# Substitutions in a minibinder against an organic hydroperoxide resistance regulator

The target is the organic hydroperoxide resistance transcriptional regulator from Desulfovibrionaceae.

Target sequence: MDFKTDYLFFADMARFNRLYAKGLSKRLSSYGVRPGYLEILFRLWEQDGITQKSLHKGIDVEQATLSNTLKRMERDGLLLRQRNPKDRRQSLIVLTDTGAGLRKLVQTAIDDLQSAVNARLSVTDRRYFRRILKQMNEHLFADQDDATLVLLDEVDETEPVPLMLTDEIER

Starting binder: MDIDVTKLSDDELFELIMISFAMAQKYFDALENDDLSGDEEARADALKDYYDDLFQRATDEYESRQ

Computed backbone of the complex, before any changes:
């Protein structure tokens, strides 16, 4: 396995994410929305008025990061905290009218960015890339259950080798 | 202060790729996770963009030689 090829795959994936976030920021910043808000907004648009603990379970970020993002969103007027009527020791995270009203604008911004990303790519290429990405994400999710393993010692699980597209494997 | 990637050896290019990636990711993570002031945020964003551009140029040059 070629370390440089594997490193470049990893680095290119991370750069794609940074470039995508830049494209979102370009489209959303005038509405007071940062790319880091989006996962929280989508969760709250599906189910408003939930605890931070419930929100954290659905989002793959550290608790300190989530707490800092929520503070910023509150400062930006997108959400606020309310006392939980069923348990006054808890606060509920509730969208403001501004935060609730942004759903259509954000969806339009994402669609526009995705159009730019897809420029001059065939429908076939887009479909294949989406399928491969979904499969890789499933392998990454499954790998979390085996976090200590680089090699399996006991049972030869015939699961595919995780998760890199390399030319070396195609035999 | 711009680096001419065409003058670097393959090993120097790959080292530059790794350094520029690490720096771009560092500032991206700060922008995403930290509570930055307006000045800190502007500086981090500019540095992220600088290292992303450097990464792209170094990667393009390195791969053109392979």
């Amino acid at each position: 396995m070629d370390f440089k090829t594997d490193y470049l795959f990893f680095a290119d994936m991370a750069r794609f994410n940074r470039l995508y976030a830049k494209g979102l920021s370009k489209r959303l910043s005038s509405y007071g929305v940062r790319p880091g808000y989006l996962e929280i907004l989508f969760r709250l648009w599906e189910q408003d008025g939930i605890t931070q603990k419930s929100l954290h379970k659905g989002i793959d970020v550290e608790q300190a990061t989530l707490s800092n993002t929520l503070k910023r969103m509150e400062r930006d007027g997108l959400l606020l905290r309310q006392r939980n009527p069923k348990d006054r020791r808890q606060s509920l995270i509730v969208l403001t009218d501004t935060g609730a009203g942004l759903r259509k604008l954000v969806q339009t911004a994402i669609d526009d960015l995705q159009s730019a990303v897809n420029a001059r790519l065939s429908v076939t290429d887009r479909r294949y890339f989406r399928r491969i990405l979904k499969q890789m994400n499933e392998h990454l999710f499954a790998d979390q259950d085996d976090a200590t393993l680089v090699l399996l010692d006991e049972v030869d699980e015939t699961e595919p080798v995780p998760l890199m597209l390399t030319d070396e494997i195609e035999r | 202060m711009d680096i001419d990637v065409t003058k670097l050896s393959d090993d120097e290019l790959f080292e530059l790729i790794m350094i520029s990636f690490a720096m771009a990711q560092k500032y991206f993570d700060a922008l995403e996770n930290d509570d930055l002031s307006g000045d800190e945020e502007a500086r981090a964003d500019a540095l992220k963009d600088y290292y992303d551009d450097l990464f792209q140029r170094a990667t393009d040059e390195y791969e053109s030689r392979q």

All structures and binding outcomes here are computed predictions, and none has been measured.

## Variant 1: K48W

Binder K48, in helix 2, lies close to the like charge of target K22. Provided K48W is present, the binder's hold on the target is predicted to tighten, and this variant becomes the running best.

W48 packs against target R18, L19 and K22. The substitution probably helps by removing repulsion and laying a broad ring against the leucine and the nonpolar stems of the basic residues. Binder D52, already paired with target R18, gains a salt bridge to R15.

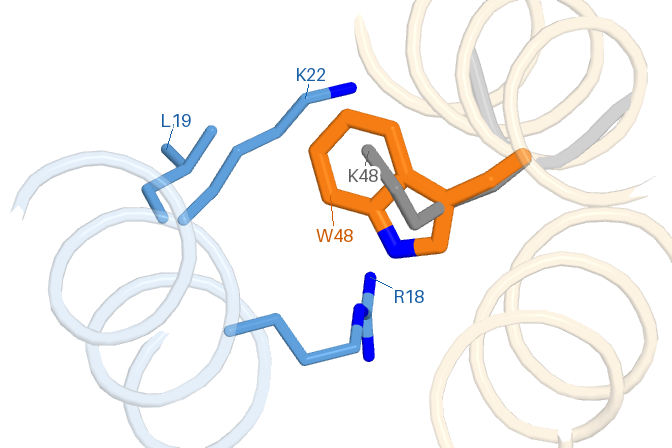
K48W beside target R18, L19 and K22, with the old side chain gray, the new one orange and target residues blue. Dashes in these pictures mark polar contacts in a single prediction; the text counts only contacts that most of the models share.

## Variant 2: L16A+F21N

In binder helix 1, L16 makes no lasting contact, while F21 rests on target F10, A11 and A14. Given L16A+F21N, the variant is expected to surpass the running best in binding the target, so both substitutions are carried forward.

N21 still packs on target A11 and hydrogen-bonds to Y7 and R18; A16 only grazes target L165. Binder F14 gains contact with target F3, while binder D52 loses its bridge to R18. The new hydrogen bonds may outweigh the lost ring, although neither substitution is tested alone.

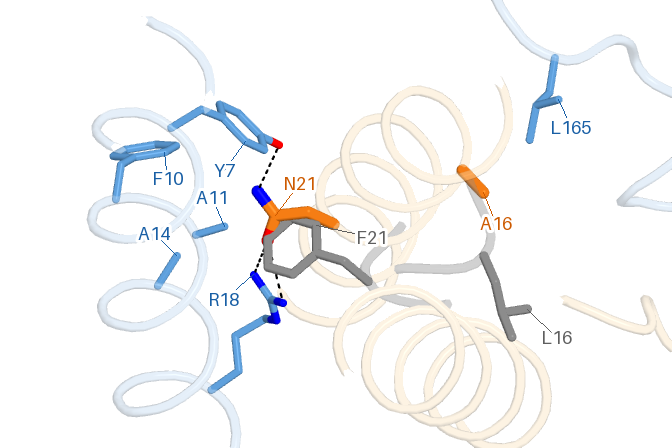
L16A+F21N with target Y7, F10, A11, A14, R18 and L165.

## Variant 3: D34M

D34, in the loop between the binder's helices, has no stable target contact. With D34M in place, the modelled target is engaged about as well as by the running best, which is retained.

M34 merely brushes target R34, probably burying too little surface to matter.

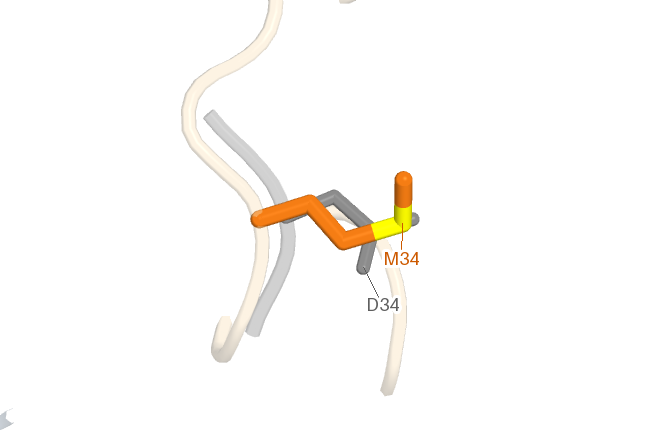
D34M, with no target residue near enough to draw.

## Variant 4: D2N

D2, near the binder's N-terminus, has no regular partner on the target. Provided D2N is present, predicted binding holds roughly steady, and the substitution is not kept.

N2 is likewise unengaged, so the lost charge seems unimportant. Binder Q25 stops packing on target R18 at no evident cost.

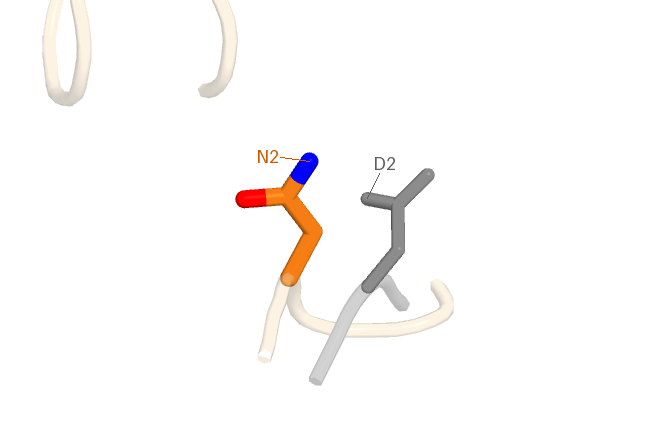
D2N, with no target residue in drawing range.

## Variant 5: S64R

S64, near the end of binder helix 2, makes no persistent contact. Given S64R, the variant is expected to bind about as well as the running best, which stands.

The longer arginine finds no partner either. Elsewhere, binder D11 loses its salt bridge to target K4, and binder E63 no longer sits near the like-charged target D12, changes that may offset each other.

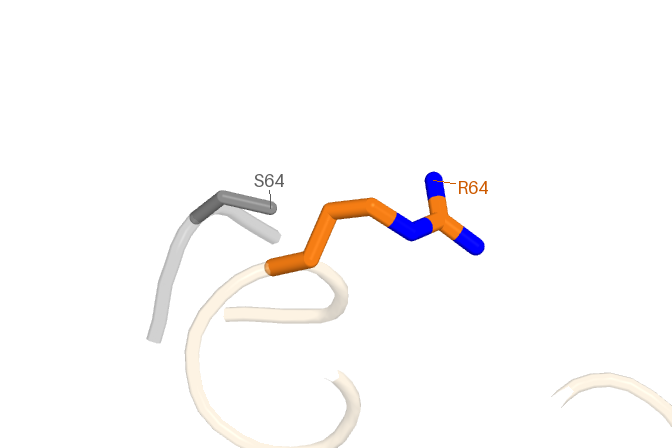
S64R, with no target residue close enough to show.

## Variant 6: E32M

E32, late in binder helix 1, just reaches target R72. With E32M in place, the target is predicted to be engaged about as well as before, so E32 stays.

The binder shifts, and M32 packs on target P35 while binder W48 leaves target L19. One nonpolar contact may simply replace another.

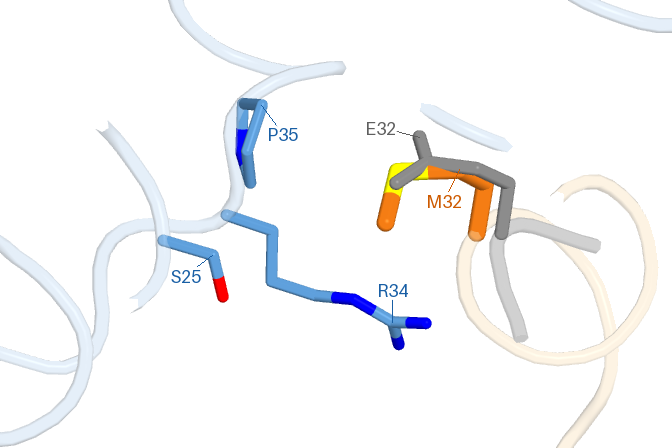
E32M with target S25, R34 and P35.

## Variant 7: F14M+M23I+D52N

Binder F14, in helix 1, packs on target F3, K4, Y7 and L8. Binder M23 grazes target E170, and binder D52, in helix 2, forms a salt bridge with target R15. Provided F14M+M23I+D52N is present, the predicted hold loosens greatly, and the variant is discarded.

M14 keeps target K4 and L8 but loses the aromatic F3 and Y7. I23 has no lasting contact, and N52 trades the salt bridge for a hydrogen bond to target R18. Lost ring packing and lost charge pairing are both plausible causes, which this variant cannot separate.

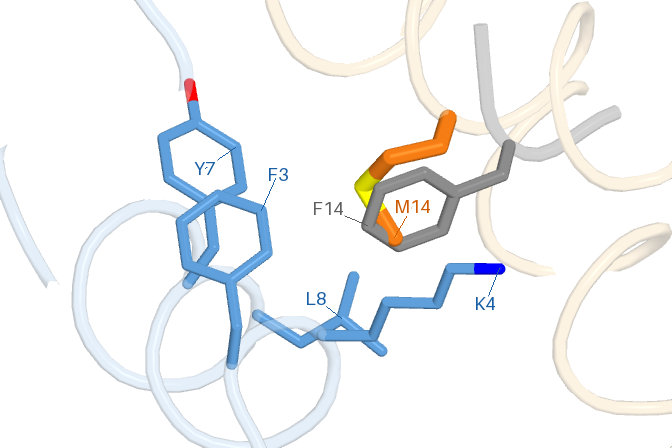
F14M with target F3, K4, Y7 and L8.

## Variant 8: E32M+D34M+D52E

Binder E32 skims target R72, binder D34 is unengaged, and binder D52 pairs with target R15. Given E32M+D34M+D52E, the variant is expected roughly to equal the running best and does not replace it.

In a shifted pose, M32 meets target P35, and M34 packs on target R34, G36, Y37 and R72, with a backbone hydrogen bond to R72. The longer E52 bridges both target R15 and R18 and packs on L19, which binder W48 leaves. These richer contacts do not explain the unchanged outcome.

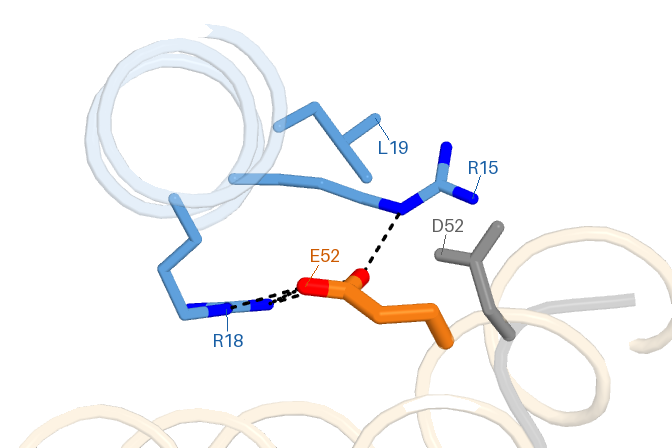
D52E with target R15, R18 and L19.

## Variant 9: D2N+D34M

Neither binder aspartate has a steady target partner. With D2N+D34M in place, computed binding is about that of the running best, and neither substitution is adopted.

N2 remains free, and M34 only skirts target R34 and R72, consistent with the neutral result of each alone.

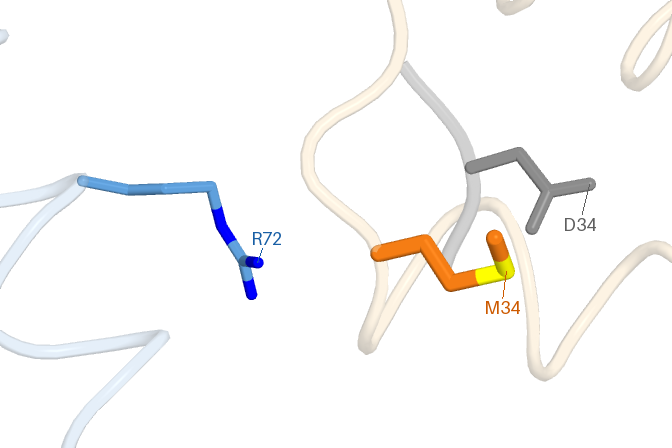
D34M with target R72.

## Variant 10: D34M+D52E+T59V

Binder D52 pairs with target R15, whereas D34 and the helix 2 residue T59 lack stable contacts. Provided D34M+D52E+T59V is present, the predicted hold stays much the same, as does the running best.

The pose shifts, and E52 again reaches target R15, R18 and L19, but M34 only grazes target R72 and V59 stays unengaged. Binder D11 loses target K4 and binder W48 loses target L19, perhaps cancelling any gain.

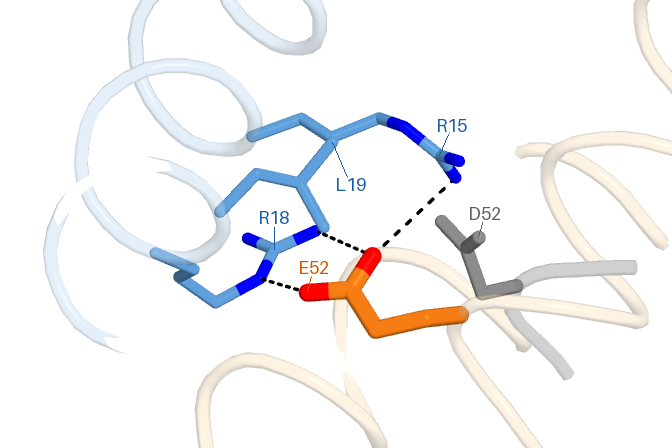
D52E beside target R15, R18 and L19.

## Variant 11: E32L+D35E+F55Y

Binder E32 and the loop residue D35 lightly touch target R72 and R75, respectively. F55, in binder helix 2, packs on target A11 and R15. Given E32L+D35E+F55Y, the variant is expected to match the running best approximately and is set aside.

L32 and E35 make no lasting contact. Y55 preserves the ring's packing and adds a hydrogen bond to target D12, while binder D34 gains salt bridges to target R34 and R72. Such polar contacts may barely repay the cost of displacing water.

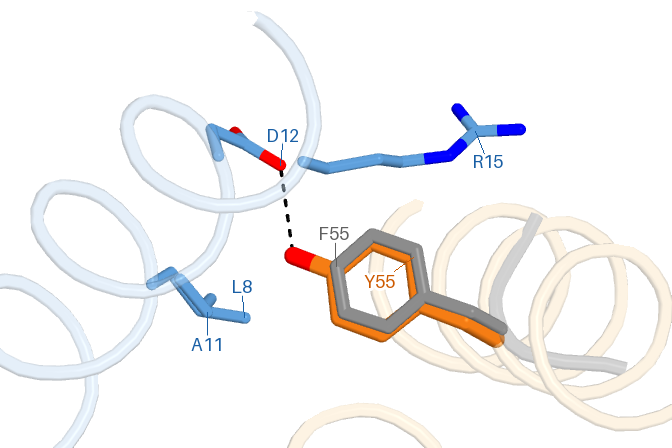
F55Y with target L8, A11, D12 and R15.

## Variant 12: D49E

D49, in binder helix 2, forms a salt bridge with target K22. With D49E in place, the target is engaged about equally well in the prediction, and D49 is retained.

E49 makes the same bridge, suggesting that the flexible lysine accommodates either length of acid.

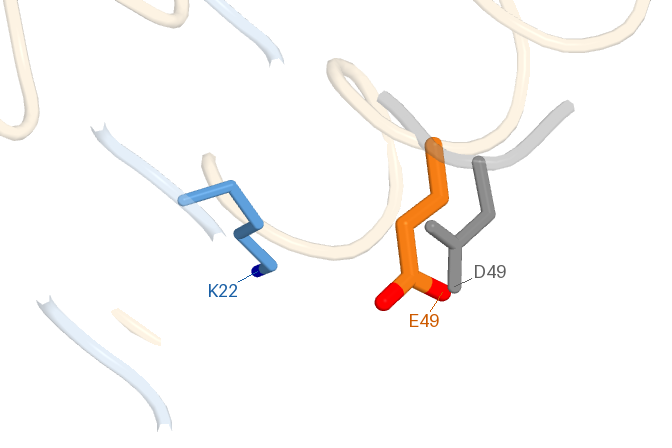
D49E with target K22.

## Variant 13: F14L

The ring of binder F14 lies against target F3, K4, Y7 and L8. Provided F14L is present, the hold is predicted to loosen, so the phenylalanine stays.

L14 packs only on target K4. Leucine is hydrophobic but apparently lacks the reach and flat face to cover this patch. Methionine also lost target F3 and Y7, so it may account for part of the decline in variant 7.

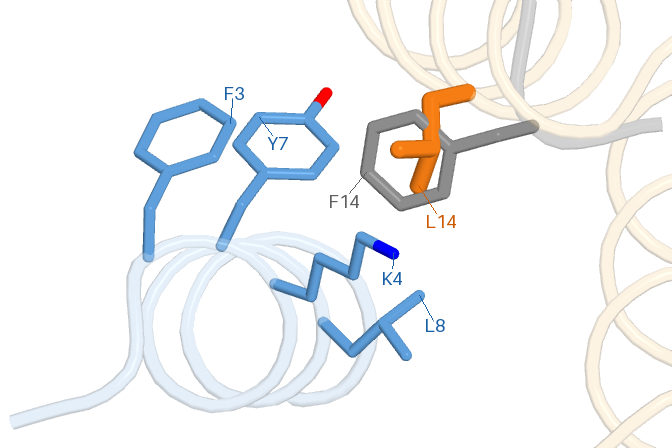
F14L with target F3, K4, Y7 and L8.

## Variant 14: D34M+G38D+D52E

Binder D34 and G38, the latter early in helix 2, have no steady contacts, and binder D52 pairs with target R15. Given D34M+G38D+D52E, the variant is expected to bind better than the running best and takes its place.

The pose shifts, and D38 forms a salt bridge with target R75. M34 settles against target R34, G36, Y37, N68, T69 and R72, while E52 engages target R15, R18 and L19. Binder M34 and L36 make backbone hydrogen bonds to target R72, and binder E41 bridges target R34 and R72.

D34M and D52E brought no gain in variants 8 and 10, so D38 may anchor the loop where the methionine can contribute. G38D is never tested alone, however, and the credit belongs to the combination.

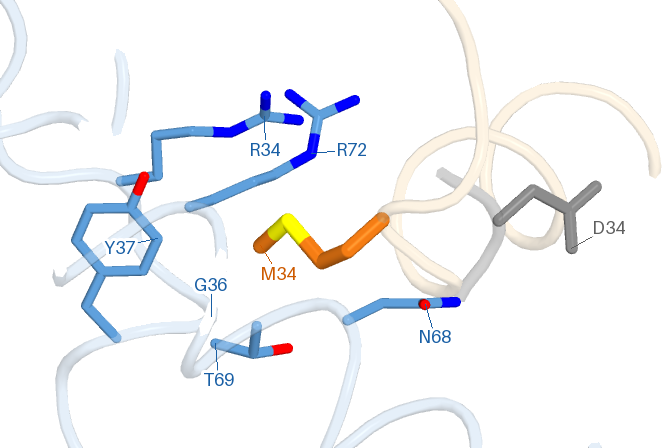
D34M with target R34, G36, Y37, N68, T69 and R72.

## Variant 15: Q25R+F28D+E41R

In binder helix 1, Q25 hydrogen-bonds to target R18, and F28 packs on target R18 and A21. In helix 2, E41 pairs with target R34 and R72. With Q25R+F28D+E41R in place, the target is predicted to be engaged far worse than by the running best, which is kept.

In the shifted pose, R25 packs on target R18 without the hydrogen bond, D28 loses target A21, and R41 faces the like charge of target R34. Adding positive charge to face a basic surface and removing a ring probably both contribute. New contacts with target P162, L165 and E170 fail to compensate.

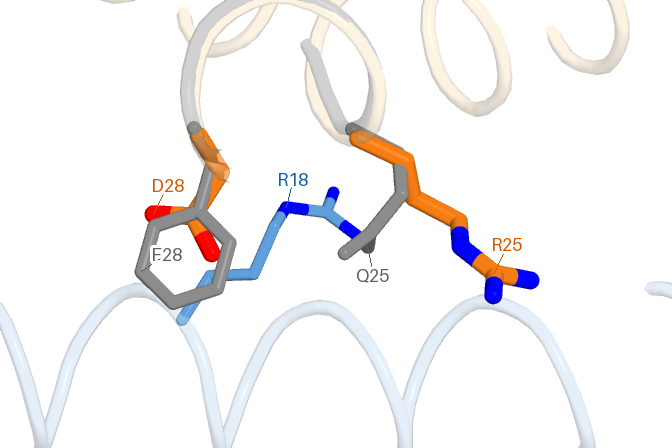
Q25R and F28D with target R18.

## Variant 16: E41D+E52G

Binder E41 bridges target R34 and R72, and binder E52 bridges target R15 and R18 while packing on L19. Provided E41D+E52G is present, the predicted hold loosens sharply, and both substitutions are rejected.

The shorter D41 reaches only target R34, and G52 scarcely touches target R15. The binder shifts, its D38 and D45 losing their bridges to target R75 and K22. Lost charge pairing is a likely cause, and glycine may also destabilize the helix, but the two substitutions cannot be weighed separately.

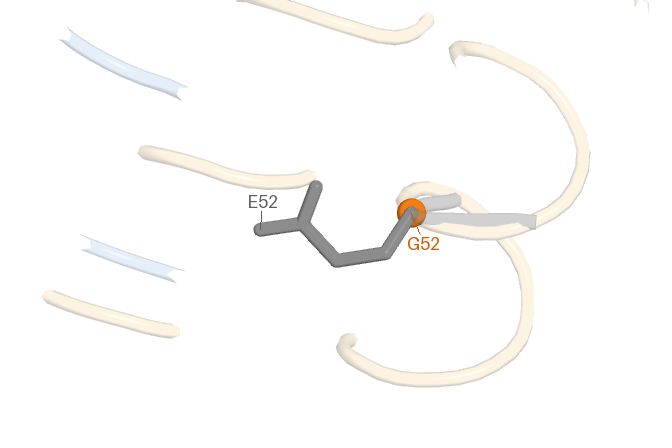
E52G, with no target residue near enough to draw.

## What the predictions favor

The overall best is variant 14, which carries L16A+F21N+D34M+G38D+K48W+D52E. It has a confidently modelled interface and is predicted to bind far better than the starting design.

Final binder: MDIDVTKLSDDELFEAIMISNAMAQKYFDALENMDLSDDEEARADALWDYYEDLFQRATDEYESRQ

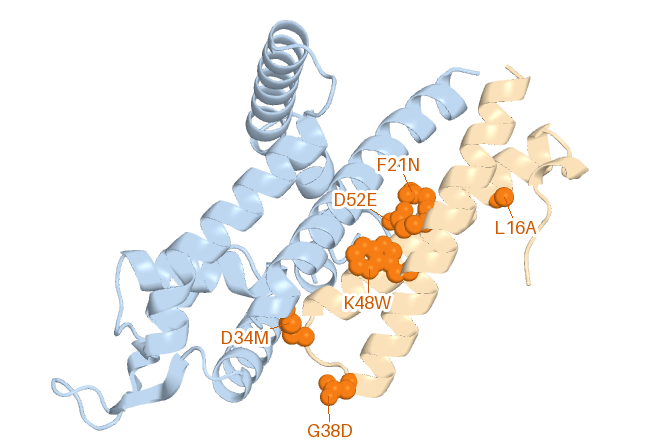
The final complex, with the target pale blue, the binder pale orange and side chains that differ from the start as orange spheres.

Against this largely basic surface, the predictions favor acidic side chains interspersed with large nonpolar ones. The clearest preferences are aromatic: phenylalanine at binder position 14, covering target F3, K4, Y7 and L8, and tryptophan at 48, against target R18 and K22. Rings at binder positions 28 and 55 also lie along target arginines.

Evidence from combined substitutions favors asparagine at binder position 21, hydrogen-bonding to target Y7 and R18, and methionine at 34 accompanied by aspartate at 38 and glutamate at 52. The binder's acids pair with target R75 from position 38, R34 and R72 from 41, K22 from 45 and 49, and R15 and R18 from 52. Either acid serves at 49.

The predictions disfavor an aliphatic replacement for binder F14, positive charge facing the target's lysines and arginines, and combinations that strip the acid from binder position 41 or 52. Substitutions that remain out of contact, as at binder positions 2 and 64, offer no predicted gain.